Changing a minibinder against a DsrE/DsrF-like protein

The target is a DsrE/DsrF-like family protein from the Terrabacteria group.

Target sequence: MAKIAFWITAGPDQPLKALSGLRLAQRLRTTRDQKDVQVYLFGPGVGLTTDSNPQIQEVLKDLREAAVPVHACPANVKQLGLDEAAVLATGVALRPAGEVLLELVDQGYQVVGV

Starting minibinder: SSFFENFIDKFTDAALDLFEEFAKNGSISTTTTPSTFYNLLVDIAEKASKEGISEEEIEELMSQAIDFIMDLFRALS

Computed backbone of the complex, before any changes:
């Protein structure tokens, strides 16, 4: 079974691109039974966590309910001036980008940049 | 809005088929699949125009859609 990681740098200023990537990840898990799907939010993509757009918040909730791991870069949380507690409250875990990237490569994930 | 949600639904439908092809073959076809996305883009632009979405906003939406498609092909082909 393929292992797919979505590396999302599209932020709230590109909502169609960001939503397409997030919804695709969710639908791969829920409609195609892809068990090894995860999402990593990097750079501007970290801003999706706390953005007020209800469609973004809905898909993040759907990912959480589908048990798709969603992680975000803690350095970018600080760089974007986001409230870390608010980020964590969304169910997103914070993990350094370098650690996650090396793990994905080691585990044989196909990385899809969005 | 229902327009935006319908667009995302149609896009992810086409993308799911692309991932299924990748999972089966280890790669994707670059001949038939691009025309599927092109037809979706044309259809969505026409519908957005009929719903009164501004030309500037349509151009921005199309740019994001094309970037997403190119990202998928870059990753999977």
């Amino acid at each position: 079974m393929a292992k797919i990681a979505f590396w999302i740098t599209a932020g709230p200023d590109q909502p169609l691109k960001a939503l397409s990537g997030l919804r695709l990840a969710q639908r791969l898990r829920t409609t195609r039974d892809q068990k090894d799907v995860q999402v990593y939010l990097f750079g501007p993509g970290v801003g999706l966590t706390t953005d007020s757009n209800p469609q973004i918040q809905e898909v993040l909730k759907d990912l959480r309910e589908a048990a798709v791991p969603v992680h975000a870069c803690p350095a970018n949380v600080k760089q974007l001036g986001l409230d870390e507690a608010a980020v964590l409250a969304t169910g997103v875990a914070l993990r350094p980008a370098g650690e996650v990237l090396l793990e994905l490569v080691d585990q044989g994930y196909q990385v899809v940049g969005v | 809005s229902s327009f935006f949600e319908n667009f995302i639904d149609k896009f992810t439908d086409a993308a799911l088929d692309l991932f299924e092809e990748f999972a089966k073959n280890g790669s994707i076809s670059t001949t038939t699949t691009p025309s599927t996305f092109y037809n979706l883009l044309v259809d969505i632009a026409e519908k957005a125009s009929k719903e009164g979405i501004s030309e500037e906003e349509i151009e921005e939406l199309m740019s994001q859609a094309i970037d997403f498609i190119m990202d998928l092909f870059r990753a999977l082909s």

Every structure and binding effect described here is inferred by computation, not observed in an experiment.

The binder's Glu5, in helix 1, lies near the target's like-charged Glu58, and its Phe68, in helix 3, rests on the target's Ser20, Gly21 and Val114. Suppose we introduce E5L and F68N. What happens to binding? It probably weakens greatly, and no reliable bound arrangement emerges. Polar asparagine may suit that patch poorly, though either change could be responsible.

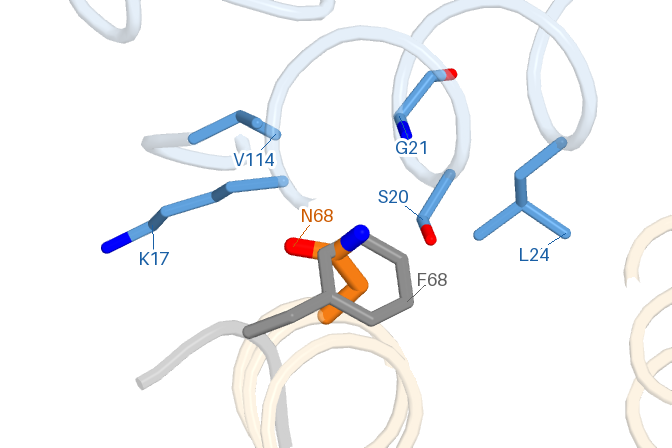
F68N beside the target's Lys17, Ser20, Gly21, Leu24 and Val114, with the old side chain gray, the new one orange and the target blue. Throughout, dashed lines are the polar contacts of just the one model drawn; the text goes by what most predictions agree on, which may be fewer bonds.

The binder's Leu16, in helix 1, touches the target's Leu24, Arg27, Leu28 and Arg32. Does L16A bind less or more avidly? Far more avidly, by prediction, and it becomes the working design. Alanine keeps only Arg32, but the binder's Asp9 gains a salt bridge to Arg27, and its Phe11 and Thr12 reach the target's Ser20. A smaller side chain may let the helix settle better.

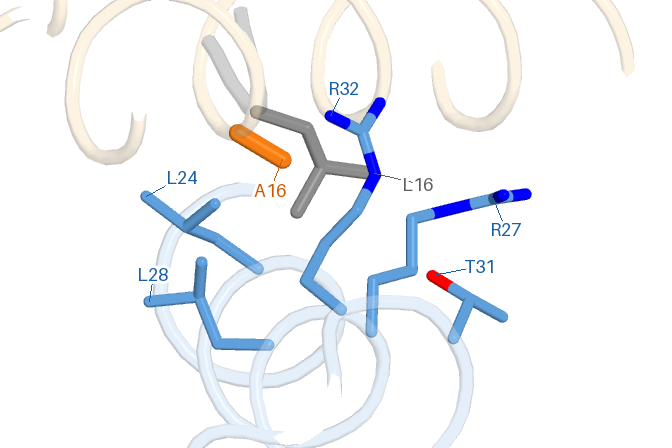
L16A with the target's Leu24, Arg27, Leu28 and Arg32.

The binder's Phe11 now leans on the target's Ser20. Would ordering F11Y give us a better binder? No, a much worse one is predicted. Tyrosine hydrogen-bonds to Ser20, but the binder's Phe4 loses the target's Leu16, Leu19 and Gln55. Accommodating the hydroxyl seems to cost more nonpolar packing than the bond repays.

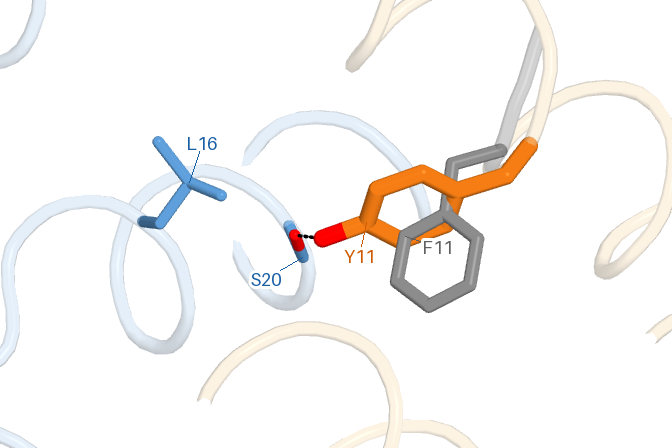
F11Y with the target's Leu16 and Ser20.

The binder's Ala16 touches the target's Arg32, while its Phe19 sits among the target's Ile4, Phe6, Leu24, Leu28 and Val112. What if we make A16L and F19V? Binding is expected to fall sharply. Leucine regains its old partners, valine reaches only Leu28, and the binder's Asp9 and Asp13 lose their salt bridges to Arg27 and Arg32. Undoing the earlier gain plausibly explains much of this, though valine is not tested alone.

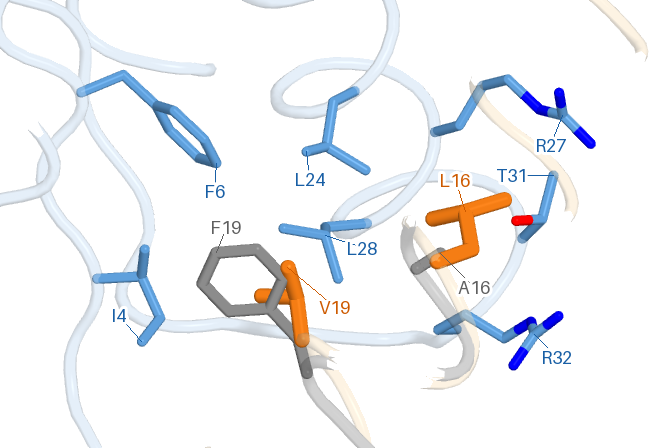
A16L and F19V with the target's Ile4, Phe6, Leu24, Arg27, Leu28 and Arg32.

The binder's Phe11 meets the target's Ser20, and its Phe68 spans the target's Lys17, Ser20, Gly21, Leu24 and Val114. Is a variant with F11L and F68E a weaker or a stronger binder? Far weaker in the prediction, with no dependable placement. Burying glutamate against a largely uncharged surface is the likelier difficulty.

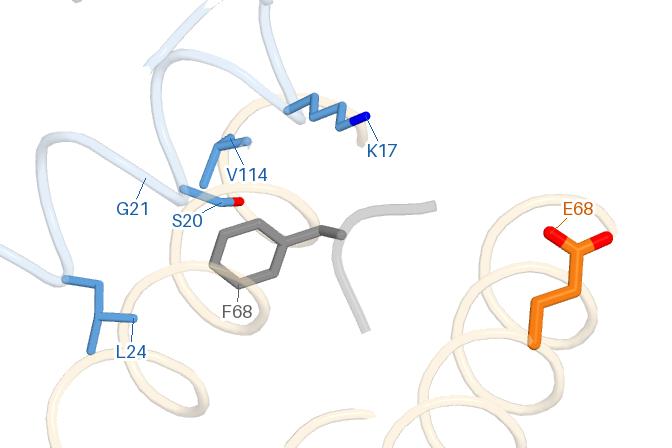
F68E laid onto the earlier design's pose, near the target's Lys17, Ser20, Gly21, Leu24 and Val114.

The binder's Ala16 touches the target's Arg32, and its Asp17 forms a salt bridge there. In helix 3, Ala65 grazes the target's Leu16 and Asp67 lies against its Lys17. Would A16Y, D17E, A65I and D67E together buy us a better binder? No, the forecast is far worse, and the binding mode is uncertain. Both acids keep their charge, so suspicion falls on the added bulk at 16 and 65.

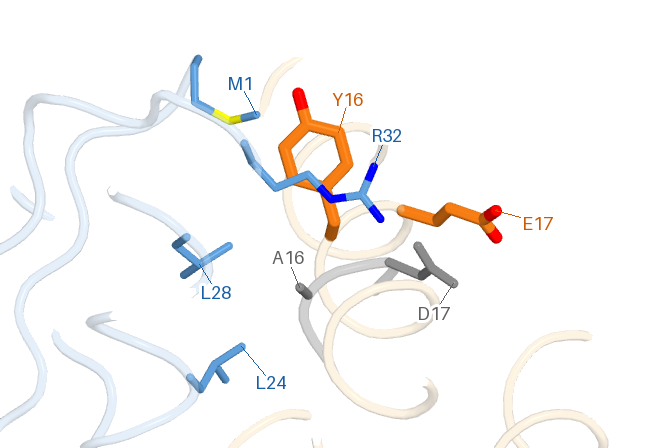
A16Y and D17E with the target's Leu24, Leu28 and Arg32.

The binder's Phe4 contacts the target's Leu16, Leu19 and Gln55. Its Phe11 meets Ser20, its Glu20 pairs with Arg32, and its Leu61 touches the target's Leu16. Suppose we combine F4W, F11R, E20V and L61R. What follows? Probably a severe loss of binding, as no convincing complex appears. Arginines replacing nonpolar contacts could be costly, but no change can be singled out.

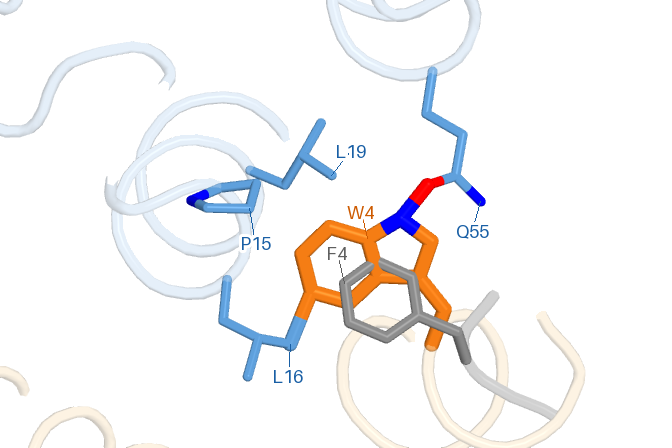
F4W with the target's Pro15, Leu16, Leu19 and Gln55.

The binder's Ile8 lies against the target's Arg23, and its Leu72, in helix 3, against the target's Leu24. Do I8M and L72Y loosen or tighten the grip? They are predicted to loosen it greatly, leaving no trustworthy arrangement. Both side chains are longer and may crowd the target's helix.

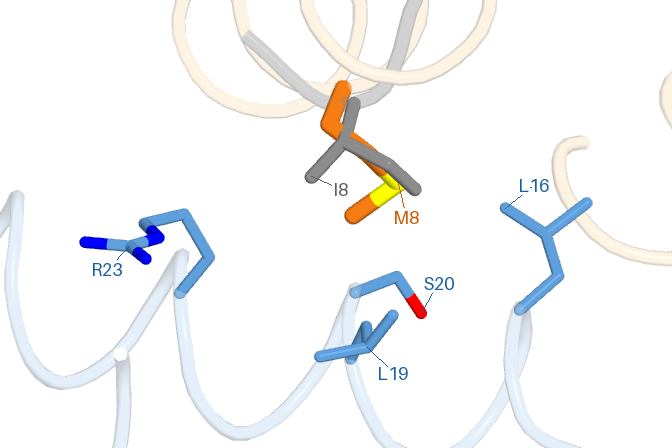
I8M with the target's Leu16, Leu19, Ser20 and Arg23.

The binder's Phe7 touches the target's Leu16, and its Phe19 fills the hydrophobic patch around the target's Phe6. Its Ala65 and Leu76 only brush the target's Leu16 and Gln110, respectively. Is a variant with F7L, F19M, A65D and L76M worth ordering? No, it is expected to be much worse, and its position is unresolved. Lost aromatic packing or the new charge might each contribute.

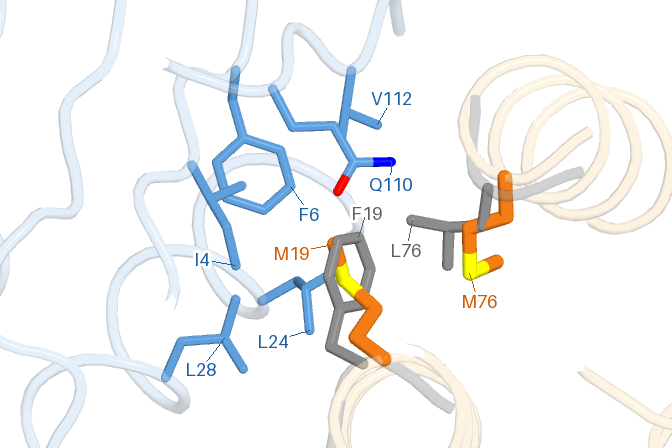
F19M and L76M with the target's Ile4, Phe6, Leu24, Leu28, Gln110 and Val112.

The binder's Gln64, in helix 3, touches the target's Gln14 and Leu16 and hydrogen-bonds to the backbone of its Leu16 and Lys17. What would Q64Y do? It would likely weaken binding drastically, and no credible complex is found. Tyrosine probably cannot reproduce the amide's bonds at the start of this target helix.

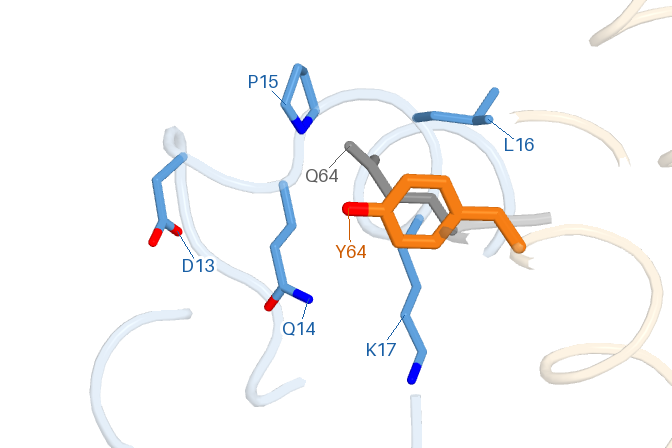
Q64Y with the target's Gln14, Pro15, Leu16 and Lys17.

Next door, the binder's Ala65 makes only glancing contact with the target's Leu16. Does A65D alone bind less or more avidly? Far less avidly, the prediction says, with no settled way of docking. So faint a contact explains little, though a charge may be unwelcome beside leucine. This change could suffice to explain the earlier variant containing it.

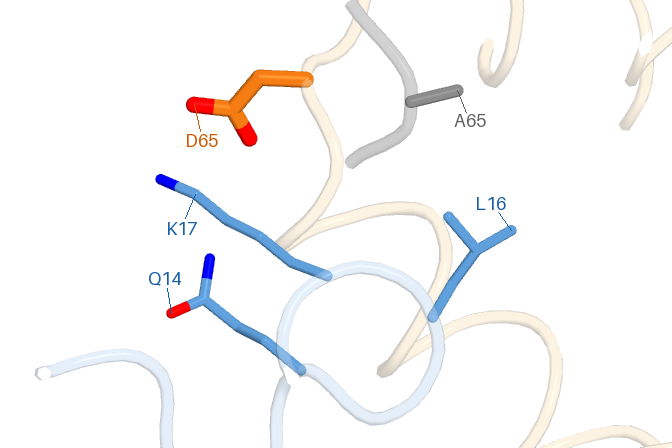
A65D laid onto the earlier design's pose, near the target's Gln14, Leu16 and Lys17.

The binder's Ala16 and Glu20 both meet the target's Arg32, and its Leu72 meets Leu24. Its Ala75 rests on Val112 and makes a backbone hydrogen bond with Gln110. Would A16I, E20G, L72F and A75R give us a better binder? No, a far poorer one is expected, with no clear placement. Larger residues at 16, 72 and 75 may hold the surfaces apart, and glycine may soften the helix.

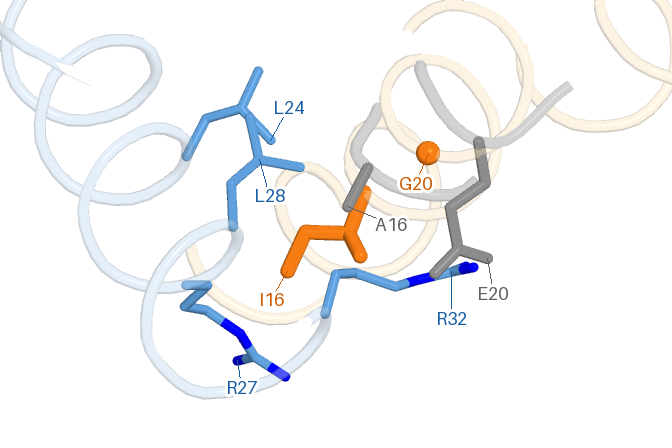
A16I and E20G with the target's Leu24, Arg27, Leu28 and Arg32.

Return to the binder's Phe19, in the target's hydrophobic patch, and its Ala65, just reaching the target's Leu16. Suppose we introduce F19H and A65V. How does binding respond? It probably drops steeply, and the modelled complex is unreliable. Histidine may be too polar for the patch, or valine too bulky at 65.

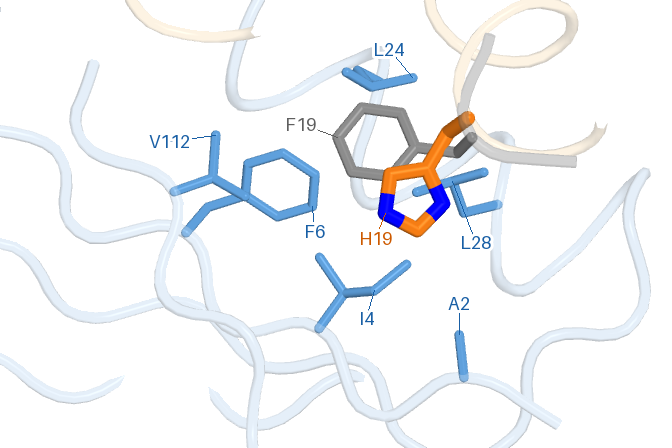
F19H laid onto the earlier design's pose, among the target's Ile4, Phe6, Leu24, Leu28 and Val112.

The binder's Glu20 forms a salt bridge with the target's Arg32, and its Ala65 skims the target's Leu16. With E20M and A65G, is binding weaker or stronger? Stronger, by prediction, and both changes join the working design. Methionine lies along the target's Arg32 and Gln34, while glycine still just reaches Leu16. The wider packing may outweigh the lost salt bridge, or glycine may ease a tight approach; the pair does not tell us which.

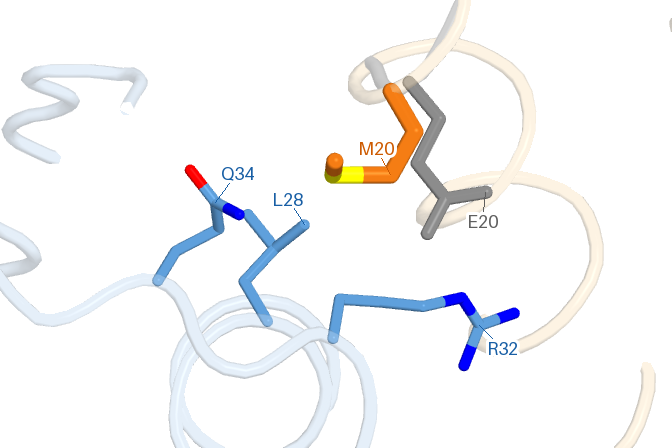
E20M with the target's Leu28, Arg32 and Gln34.

The binder's Ser2 has no lasting target contact. Its Phe19 occupies the hydrophobic patch, its Phe68 covers the target's Ser20, Gly21, Leu24 and Val114, and its Leu72 brushes Leu24 and Val112. Would ordering S2L, F19V, F68V and L72I improve matters? No, an equivalent binder is predicted, so the working design stays. Leu2 makes no steady contact, Val19 keeps the target's Ile4 and Leu28, Val68 keeps Ser20, and Ile72 rests on Leu24. The binder's Phe4 and Ile8 gain contacts, perhaps compensating. Neither replaced ring appears indispensable in this setting.

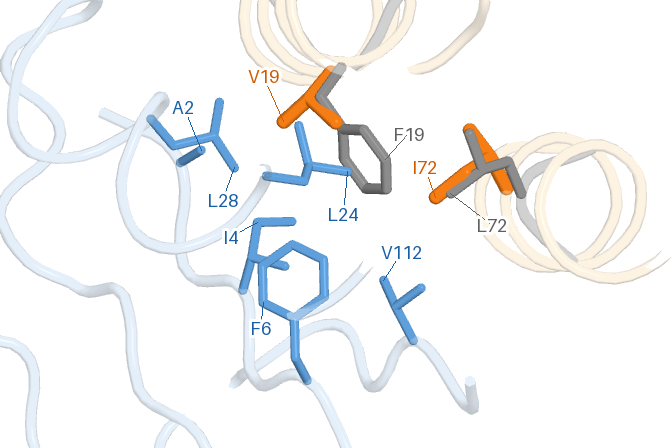
F19V and L72I with the target's Ile4, Phe6, Leu24, Leu28 and Val112.

The binder's Ala16 now touches the target's Leu28 and Arg32. Its Gln64 bonds to the target's backbone, its Phe68 covers the patch by Ser20, and its Asp71 pairs with Lys17. What if we make A16E, Q64E, F68L and D71H? Binding would likely weaken greatly, with no firm prediction of the complex. Glutamate lacks glutamine's hydrogen-bond donor and histidine lacks aspartate's negative charge, but blame cannot be apportioned.

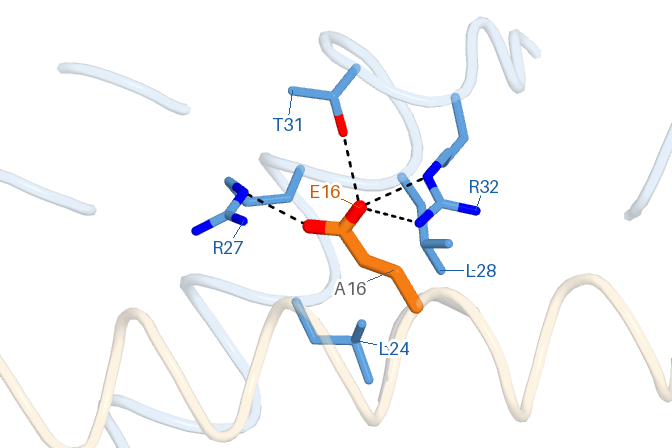
A16E with the target's Leu24, Arg27, Leu28 and Arg32.

The binder's Asp67 lies against the target's Lys17. Does D67S bind less or more avidly? About equally, by prediction, and it is not kept. Serine holds the contact and adds a hydrogen bond to Lys17, while the binder's Asp9 loses packing and a backbone hydrogen bond with Arg27. A negative charge seems unnecessary at 67.

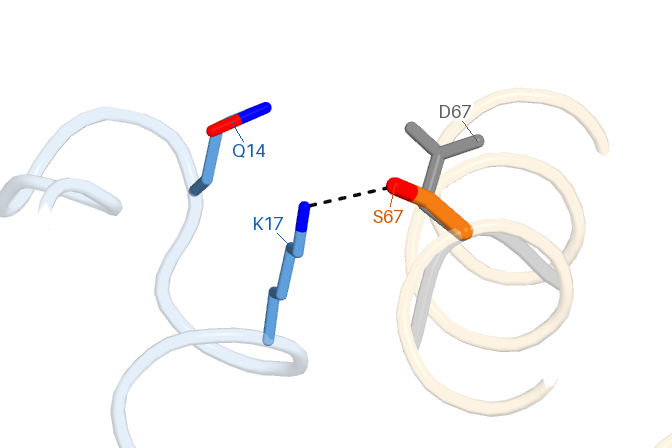
D67S with the target's Gln14 and Lys17.

The binder's Ile8 touches the target's Arg23, its Phe11 touches Ser20, its Asp13 pairs with Arg32, and its Asp67 meets Lys17. Would I8V, F11L, D13E and D67S give us a better binder? Yes, a better one is predicted, and all are kept. Val8 touches the target's Leu19 as well as Arg23, Leu11 only grazes the target, Glu13 bridges both Arg27 and Arg32, and Ser67 hydrogen-bonds to Lys17. The binder's Glu5 also gains a hydrogen bond to Gln55. Since D67S alone makes little difference, the helix 1 changes probably matter, perhaps through closer fit and glutamate's longer reach.

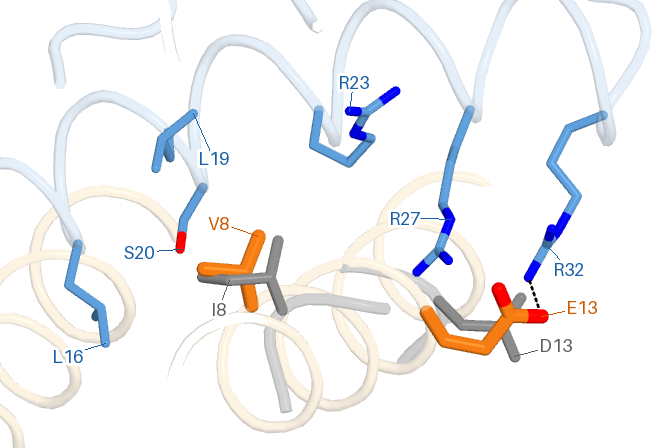
I8V and D13E with the target's Leu19, Arg23, Arg27 and Arg32.

This working design is the best overall, carrying I8V, F11L, D13E, L16A, E20M, A65G and D67S. It is predicted to bind far better than the starting design, with a confidently modelled interface.

Final sequence: SSFFENFVDKLTEAAADLFMEFAKNGSISTTTTPSTFYNLLVDIAEKASKEGISEEEIEELMSQGISFIMDLFRALS

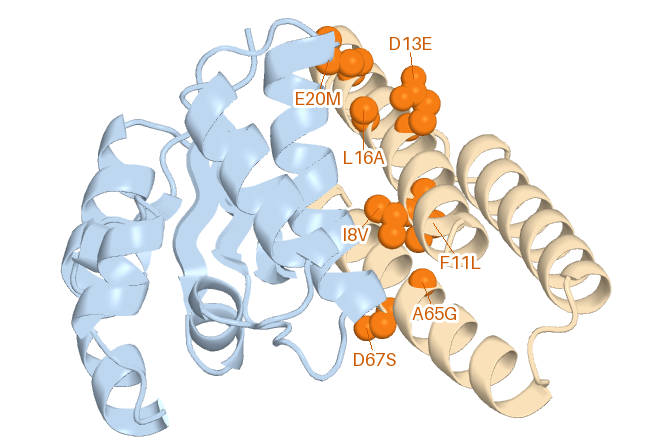
The final complex, with the target pale blue, the binder pale orange and the side chains that differ from the start as orange spheres.

What, then, does this target want? The predictions favor nonpolar side chains at binder positions 4, 7, 8 and 61, around the target's Leu16 and Leu19, and at 19, 68 and 72, toward its Leu24 and the neighboring strands. Phenylalanine serves at 19 and 68, although valines are tolerated in one combination. They favor acids at binder positions 9, 13 and 17, facing the target's Arg27 and Arg32, with methionine at 20 alongside. Near the target's Lys17, they favor the binder's Gln64 for backbone hydrogen bonds, Asp71 for a salt bridge, and either serine or aspartate at 67.

They also favor leaving room, most clearly with alanine at binder position 16, and with alanine or glycine at 65. Tyrosine at 11 or 64 and aspartate at 65 are each predicted to do great harm alone. Bulk at 16 and polar residues at 19 or 68 also look best avoided, though much of that evidence comes from combined changes.